# Substitutions in a minibinder against a NifU C-terminal domain protein

The binder covered a largely nonpolar surface of the target, formed by strands, loops and helical segments, with accessible backbone groups and a pair of arginines at one edge. The target was the NIF system FeS cluster assembly NifU C-terminal domain-containing protein from Hyphomicrobiales, and the sequence used may represent one domain of it.

Target sequence: MTTLDSGGCPRSEGSSASEAETMRLILQAIAEARPGIQADGGDIEFLGLRGHRVEVRLTGKCLTCALAGQTLGAIRRRLMEALDQPVMVVPIME

Starting design, a 65-residue minibinder: SPESEAQAALAKELIEIIEKKLKELGKEIAERFKKGSRKFIEENRGDAEQLAIYKRFLRAILKAV

Predicted complex (target, then binder):
């Protein structure tokens, strides 16, 4: 084993089990929502978590569809229930 | 272009729908505040904030079209 290769470190240094679970729940909620948006010709991508803001990118034809707005709201409610804390899902323009 | 016009029209329609929804939520929050339902108030305020975030996103799209 060599110390030159730190690629085995998951880059979660300083993360607690609670932070890892939070990230897992966010990724799961987004993954569950993707098929519906994809069926309408769009997609949703997780960009990052900043405080209570789950930042996402909406792409494709569904940027302005009612389904996109409903999907963001559904993700927020699912995450609020799972995390029992304030959460907002924020689409980023770039 | 026809596609840009269609997307702008859809964004405008969605903004109007969202504004109606925000008014409805505001009325519900005010009524439930009188009844002292703190949990319901916080849930609906969060829904209103989430809709406002999406409305701001739609307005940004309209500006770019």
């Amino acid at each position: 084993m060599t110390t030159l290769d730190s690629g085995g470190c998951p880059r979660s240094e300083g993360s607690s089990a609670s932070e890892a679970e939070t990230m897992r729940l966010i990724l799961q909620a987004i993954a569950e929502a993707r098929p519906g948006i994809q069926a309408d010709g769009g997609d949703i991508e997780f960009l990052g978590l900043r405080g209570h803001r789950v930042e996402v990118r909406l792409t494709g034809k569904c940027l302005t569809c009612a389904l996109a707005g409903q999907t963001l709201g559904a993700i927020r409610r699912r995450l609020m229930e799972a995390l029992d804390q304030p959460v907002m899902v924020v689409p980023i323009m770039e | 272009s026809p596609e840009s016009e269609a997307q702008a029209a859809l964004a405008k329609e969605l903004i109007e729908i969202i504004e109606k929804k925000l008014k409805e939520l505001g009325k519900e929050i005010a009524e439930r505040f009188k009844k002292g339902s703190r949990k319901f108030i916080e849930e609906n305020r969060g829904d209103a904030e989430q809709l406002a975030i999406y409305k701001r996103f739609l307005r940004a799209i309209l500006k770019a079209v």

None of these binders was made or assayed, and all structures and outcomes are predictions.

The binder's second helix supplied most of the starting interface, from Asp47 beside the target's Arg76 and Arg77 to Ile61 against the target's Leu63, Thr64 and Met93. Its first helix rested on the target's Thr64, Cys65 and Ala66. Each variant was built from, and compared with, the best design up to that point, called the working design. All substitutions were in the binder.

(1) Gly46Ala added a methyl group in the second helix, where the glycine had grazed target Arg76 and Met88. The variant was level with the starting design by the score and was not retained. The alanine made the same marginal contacts. Binder Ala11 lost contact with target Thr64, and binder Tyr54 lost its hydrogen bond to the backbone of target Leu63, apparently at little net cost.

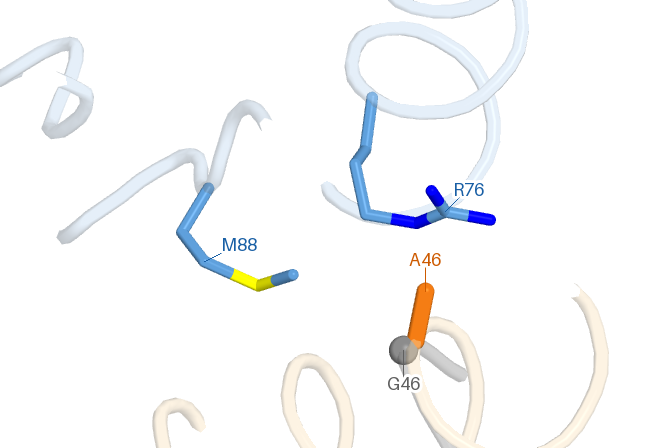
Gly46Ala beside target Arg76 and Met88, with the old side chain in gray, the new one in orange and target residues in blue. Each close-up shows one of several predicted models, with close polar atoms joined by dashes; the text counts only contacts that most of the models share.

(2) Ala60Met lengthened a second-helix side chain that had rested against target Met93. The calculation disfavored it, and alanine was kept. The variant could not be placed reliably on the target, so its contacts were unknown; the space beside Met93 may have been too small for methionine.

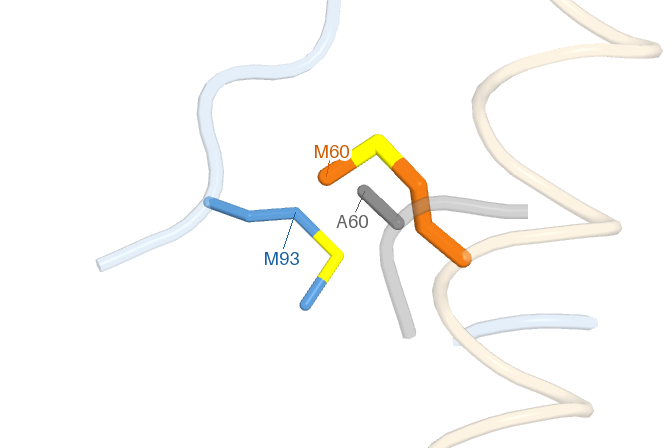
Ala60Met with target Met93.

(3) Phe57Asp put a carboxylate in place of a second-helix ring that had lain against target Leu58, Pro91 and Met93. This variant was far inferior by the score and was discarded. No dependable binding mode emerged. Aspartate probably suited this nonpolar patch poorly, since it covers little surface and is costly to remove from water.

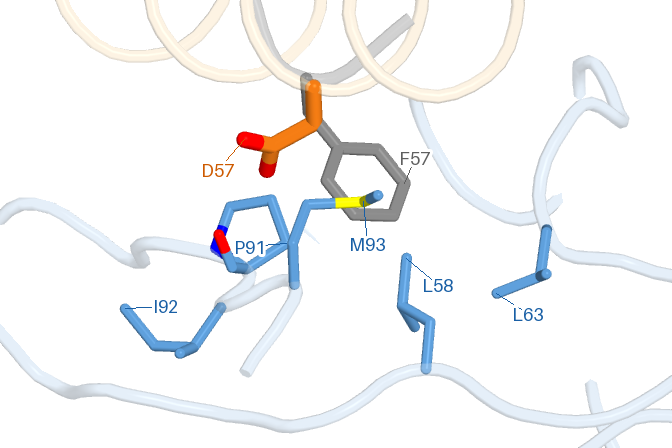
Phe57Asp, laid onto the earlier design's pose, with target Leu58, Leu63, Pro91 and Met93.

(4) Ser37Asp changed a residue in the loop between the binder's helices that had no persistent contact with the target. The calculation favored the variant, which became the working design. The aspartate also stayed clear of the target, so contacts did not explain the gain. It may have stabilized the start of the second helix, near the binder's own Arg38 and Lys39.

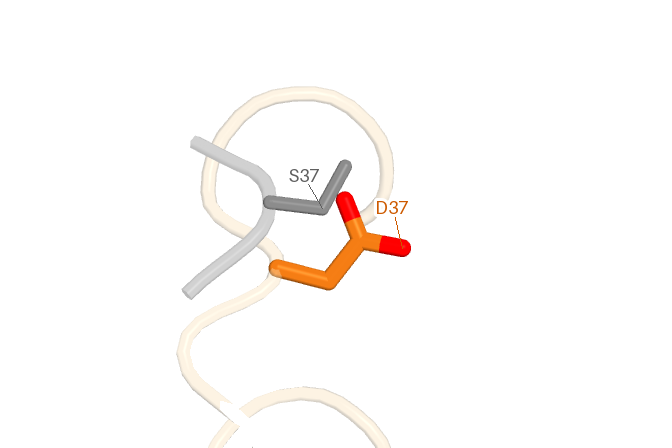
Ser37Asp, with no target residue near enough to be drawn.

(5) Phe57Lys replaced the ring that, in the working design, touched target Leu58, Leu63, Pro91 and Met93. It was strongly disfavored by the calculation, and phenylalanine remained. The binder's position became uncertain. As both charges had now fared badly here, loss of the ring from a hydrophobic site was a likelier cause than the sign of the charge.

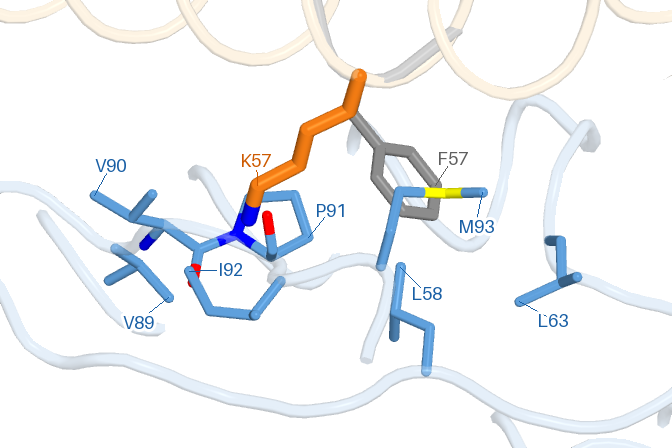
Lys57 of the Phe57Lys variant, superposed on the earlier design's pose, among target Leu58, Leu63 and Val89 through Met93.

(6) Glu43Ser and Leu58Ser shortened two side chains of the second helix. Glu43 had brushed target Arg76 and Arg77, and the binder's Leu58 had leaned on target Thr64. By the score the pair was inferior, and it was set aside. Ser43 formed a hydrogen bond to target Arg77, but Ser58 scarcely reached Thr64, and binder Gln7 lost its contact with that threonine. Poorer packing around Thr64 may have outweighed the new bond, although the two effects were not separated.

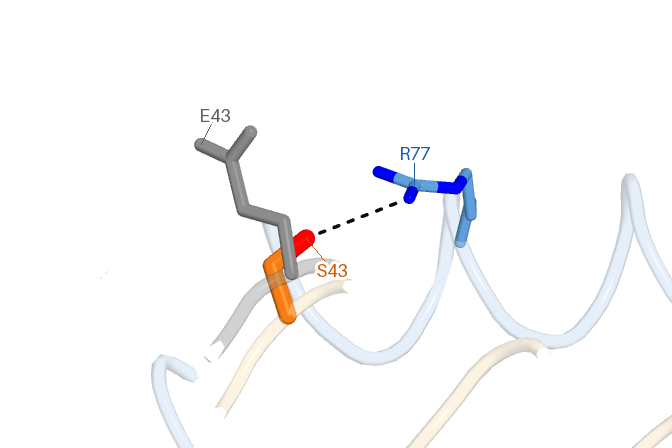
Glu43Ser with target Arg77.

(7) Gly46Met and Asp47Ser altered adjacent residues of the second helix. The glycine had lightly touched target Arg76 and Met88, while the aspartate had formed salt bridges with target Arg76 and Arg77. The calculation disfavored the variant by a wide margin, and neither change was kept. Its complex was too uncertain to interpret. Lost charge pairing, crowding by methionine, or both could have been responsible.

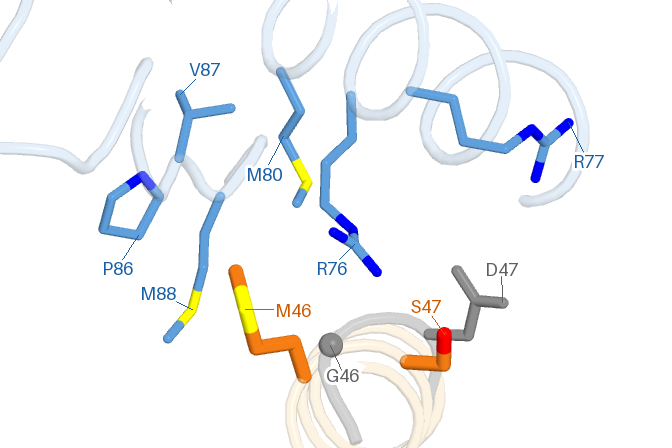
Gly46Met and Asp47Ser near target Arg76, Arg77, Met80 and Met88.

(8) Leu10Arg, in the first helix, was combined with Gly46Ala. In the working design the leucine had only skimmed target Thr64, as the glycine had target Arg76 and Met88. The variant was superior by the score, and both substitutions entered the working design. Arg10 formed a hydrogen bond to Thr64, whereas Ala46 remained peripheral. Because Gly46Ala alone had been neutral in variant 1, the arginine was the likelier source of the gain, perhaps because it offered the threonine a polar partner, which leucine could not.

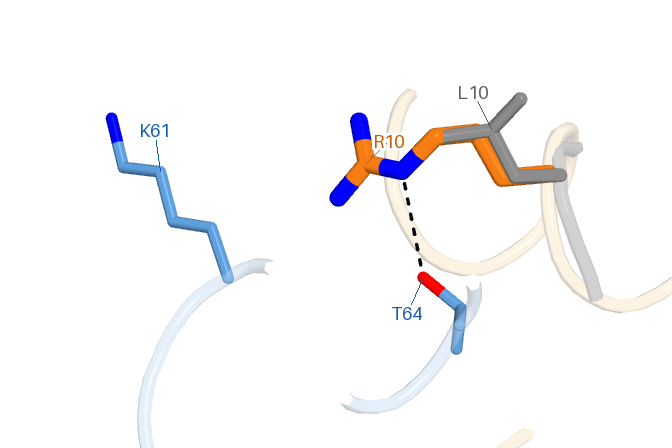
Leu10Arg with target Lys61 and Thr64.

(9) Gln50Met and Phe57Trp were introduced together. Gln50, in the second helix, had lain against target Arg76, Met88 and Val89 and made a hydrogen bond to the Val89 backbone; Phe57 had covered target Leu58, Leu63, Pro91 and Met93. The result was far inferior by the score and was not carried forward. No reliable arrangement of the two chains was found. Methionine lacks glutamine's hydrogen-bonding amide, and tryptophan may have been too large for its site, but neither could be blamed individually.

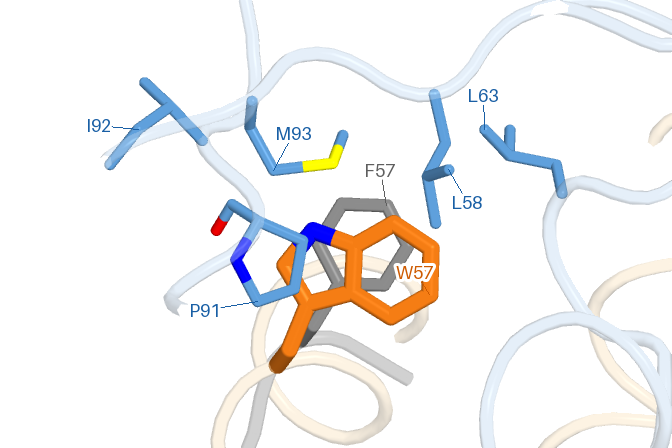
Phe57Trp with target Leu58, Leu63, Pro91 and Met93.

(10) Ala46Glu placed a charge where alanine had grazed target Arg76 and Met88, and Phe57Leu removed the ring from target Leu58, Leu63, Pro91 and Met93. The calculation strongly disfavored the combination, leaving the working design unchanged. The new contacts could not be assigned with confidence. Leucine, though hydrophobic, may not have matched the broad, flat surface of phenylalanine, and the glutamate may have carried a penalty of its own.

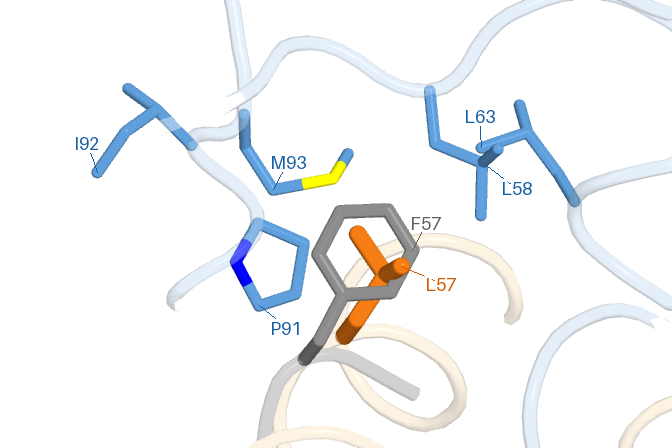
Phe57Leu among target Leu58, Leu63, Pro91 and Met93.

(11) Ile41Val and Glu43Ser lay early in the second helix, where Ile41 had made no lasting target contact and Glu43 had just reached target Arg76. Favored by the calculation, this variant became the working design. Val41 remained away from the target, and Ser43 only brushed target Arg76 and Arg77, without the hydrogen bond seen in variant 6. These contacts did not account for the gain, and neither substitution could be credited alone. The tolerance of Ser43 here did suggest that Leu58Ser had been the liability in variant 6.

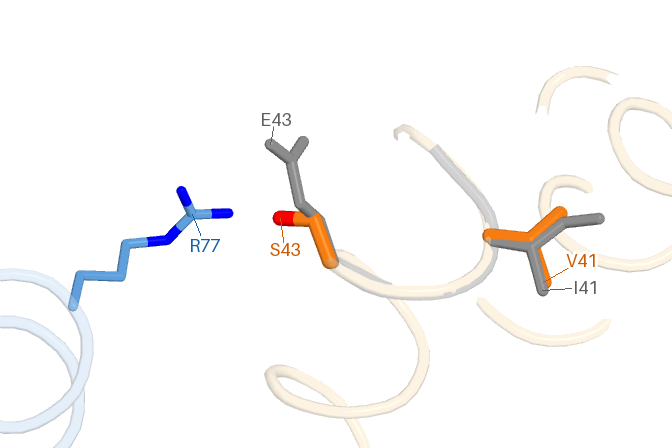
Glu43Ser and Ile41Val with target Arg77.

(12) Asp47Val and Gln50Phe made two polar positions hydrophobic. Asp47 had paired with target Arg76 and Arg77, and Gln50 had contacted target Leu72, Arg76, Met88 and Val89 while bonding to the Val89 backbone. By the score the variant was far inferior, and it was dropped. Val47 hardly reached Arg76. Phe50 settled against target Leu72, Gly73, Arg76 and Met88 but lacked the backbone bond. Binder Tyr54 gained a hydrogen bond to the backbone of target Gly69 while leaving target Ala68, and binder Gln7 and Phe57 parted from target Thr64 and Leu63, respectively. The new contacts apparently could not compensate for the polar interactions removed.

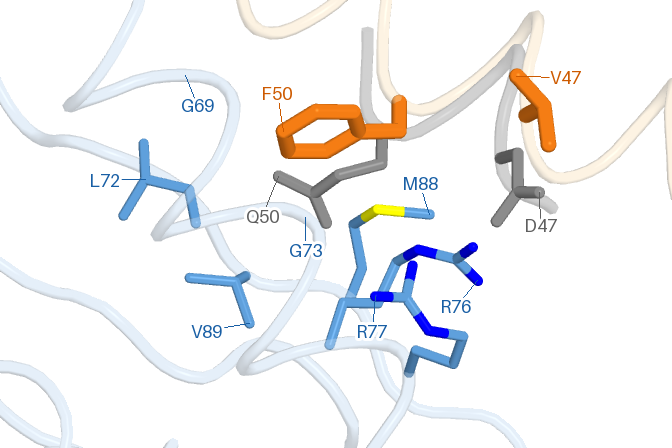
Gln50Phe and Asp47Val with target Leu72, Gly73, Arg76, Arg77, Met88 and Val89.

(13) Ala46Gly removed the methyl group near target Arg76 and Met88, and Gln50Tyr replaced the glutamine that sat among target Leu72, Arg76 and Met88 and bonded to the backbone of target Val89. The calculation heavily disfavored the pair, which was not retained. Gly46 grazed only Arg76. Tyr50 kept the glutamine's partners, including the backbone bond, and added target Gly73. However, binder Tyr54 lost its packing against target Leu72 and its bond to the backbone of target Leu63, and binder Gln7 left target Thor64. Since glycine and alanine had been interchangeable in variant 1, the bulky ring at position 50 was the more plausible cause, possibly by disturbing Tyr54 one turn away.

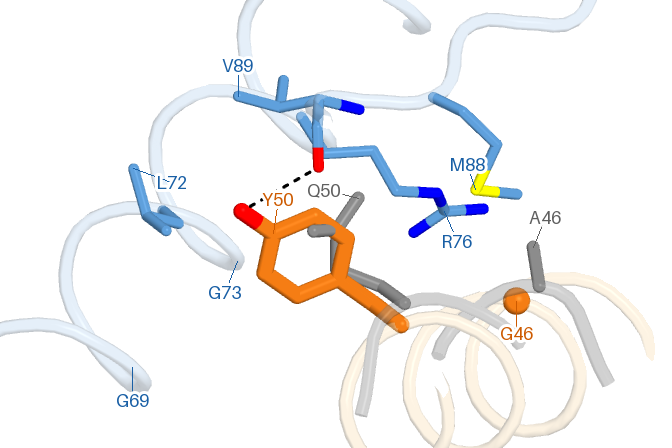
Gln50Tyr and Ala46Gly with target Leu72, Gly73, Arg76, Met88 and Val89.

(14) Lys63Arg exchanged one basic residue for another near the binder's C terminus, where the lysine had no regular target partner. The calculation was essentially indifferent, and lysine was kept. Arginine did not engage the target either, consistent with a conservative change outside the interface.

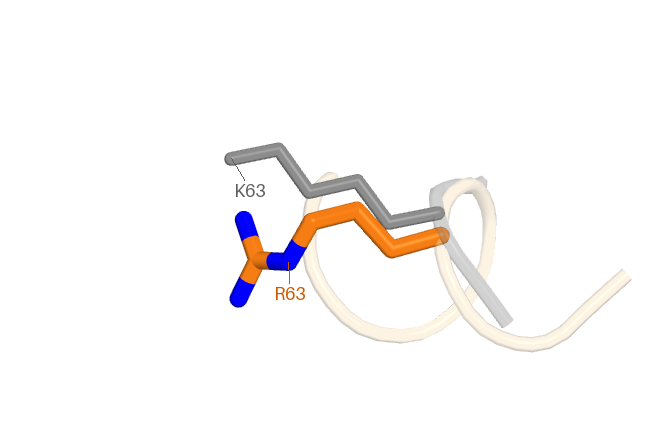
Lys63Arg, with no target residue close enough to appear.

(15) Asp47Trp and Leu58Thr replaced the binder's salt-bridge partner for target Arg76 and Arg77 and the leucine resting on target Thor64. The variant proved far inferior by the score and was rejected. Trp47 lay against target Gly73 with no salt bridges, and Thr58 made only glancing contact with Thr64. Binder Gln7 and Arg10 also lost their interactions with Thr64, and binder Gln50 separated from target Met88. Both ends of the interface seemed to have loosened, and either substitution could have contributed.

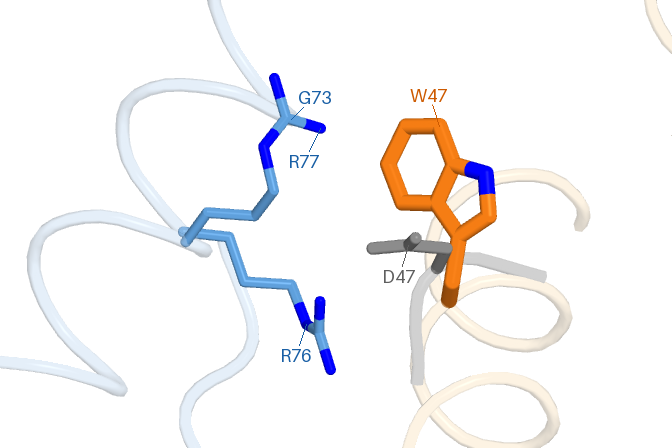
Asp47Trp with target Gly73, Arg76 and Arg77.

(16) Asp47Tyr was paired with Tyr54Phe. Asp47 had bridged target Arg76 and Arg77, while Tyr54, in the second helix, had pressed against target Ala68, Gly69 and Leu72 and formed hydrogen bonds to the backbone of target Leu63 and Cys65. The calculation strongly disfavored this variant, so the working design stood. Tyr47 merely skimmed Arg76, and Phe54 preserved the ring contacts but, lacking a hydroxyl, lost the hydrogen bonds. Binder Ala11 gained contact with target Thor64, while binder Gln50 lost target Met88. The loss of polar interactions at both sites was the likely cause, in unknown proportions.

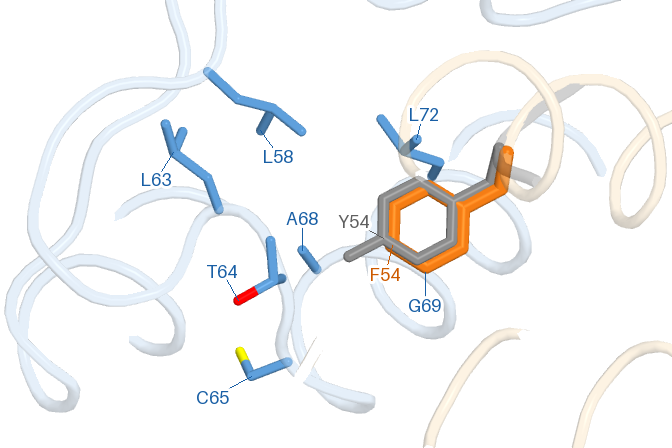
Tyr54Phe with target Leu63, Cys65, Ala68, Gly69 and Leu72.

(17) Tyr54Ala removed both the ring lying on target Ala68, Gly69 and Leu72 and the hydroxyl bonded to the backbone of target Leu63 and Cys65. This single substitution left the design far inferior by the score, and it was not kept. Ala54 made only faint contact with Ala68 and Gly69. Binder Arg10 and Ile61 lost their interactions with target Thor64, and binder Leu14 came away from target Cys65. The tyrosine therefore appeared to serve as an anchor that also held the surrounding contacts in register.

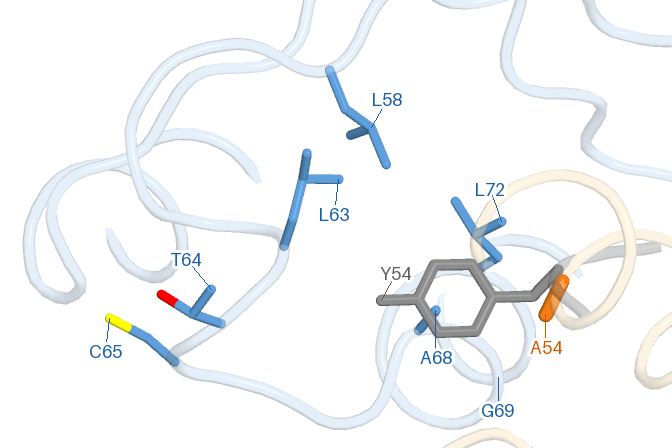
Tyr54Ala with target Leu63, Thr64, Cys65, Ala68, Gly69 and Leu72.

(18) Asp47Ser and Ile53Ala trimmed the aspartate paired with target Arg76 and Arg77 and a second-helix isoleucine lying on the target's strand residues Met88 and Val90. The pair was heavily disfavored by the calculation and was discarded. The model gave no trustworthy placement of the binder. Removing both charge pairing and hydrophobic cover of the strand could explain this, although the role of Ile53 was not isolated.

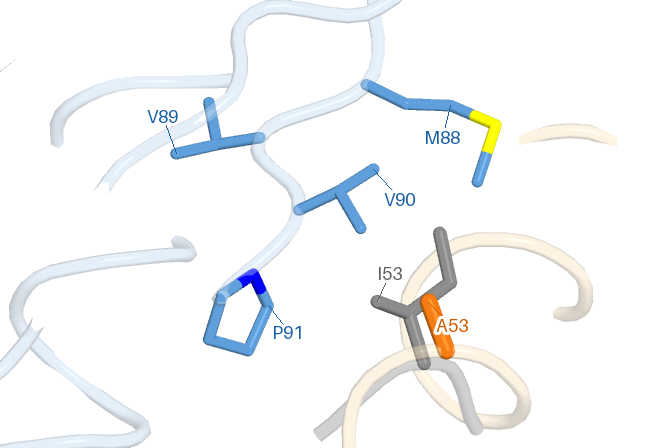
Ile53Ala with target Met88, Val89, Val90 and Pro91.

(19) Gln50Tyr and Tyr54Ile changed the residues that bonded to the target backbone, Gln50 at target Val89 and Tyr54 at target Leu63 and Cys65. Both had also touched target Leu72. By the score this variant was far inferior, and it was not adopted. Its binding geometry remained unresolved. Isoleucine offers neither a ring nor a hydroxyl, and tyrosine at position 50 may again have crowded the site, in keeping with variants 17 and 13.

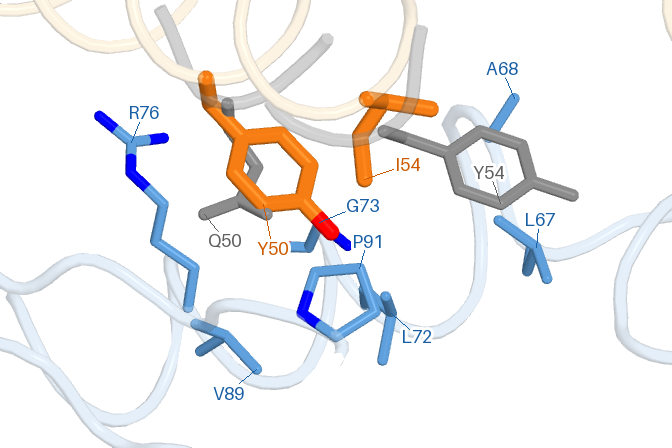
Gln50Tyr and Tyr54Ile with target Ala68, Leu72, Gly73, Arg76 and Val89.

The best design overall was variant 11, which carried Leu10Arg, Ser37Asp, Ile41Val, Glu43Ser and Gly46Ala. It was far superior to the starting design by the score, and its interface was predicted with confidence.

Final sequence: SPESEAQAARAKELIEIIEKKLKELGKEIAERFKKGDRKFVESNRADAEQLAIYKRFLRAILKAV

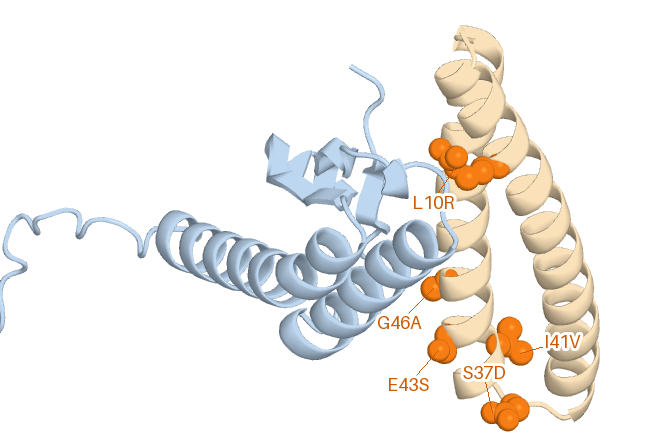
The whole final complex, with the target in pale blue, the binder in pale orange and side chains that differ from the start as orange spheres.

The predictions favored an interface carried by one face of the binder's second helix. At position 54 they favored tyrosine, with its ring on target Ala68, Gly69 and Leu72 and its hydroxyl reaching the target backbone. At position 57 they favored phenylalanine over the target's Leu58, Leu63, Pro91 and Met93. Single substitutions supported the importance of both residues. Evidence from paired substitutions, which was less direct, pointed to an acidic residue at 47 for target Arg76 and Arg77, a slender glutamine at 50 for the backbone of target Val89, and hydrophobic side chains at 53 and 58, for the target's strand and Thor64 respectively.

Around this core, the calculation preferred a small residue at binder position 60 and, probably, a hydrogen-bonding arginine at 10. It also favored Asp37 and the Val41 and Ser43 pair, for reasons not evident from target contacts. The changes predicted to be best avoided were a charge at 57, truncation of Tyr54 and methionine at 60, along with combinations that removed the Asp47 salt bridges, put an aromatic ring at 50 or gave up hydrogen bonds to the target backbone.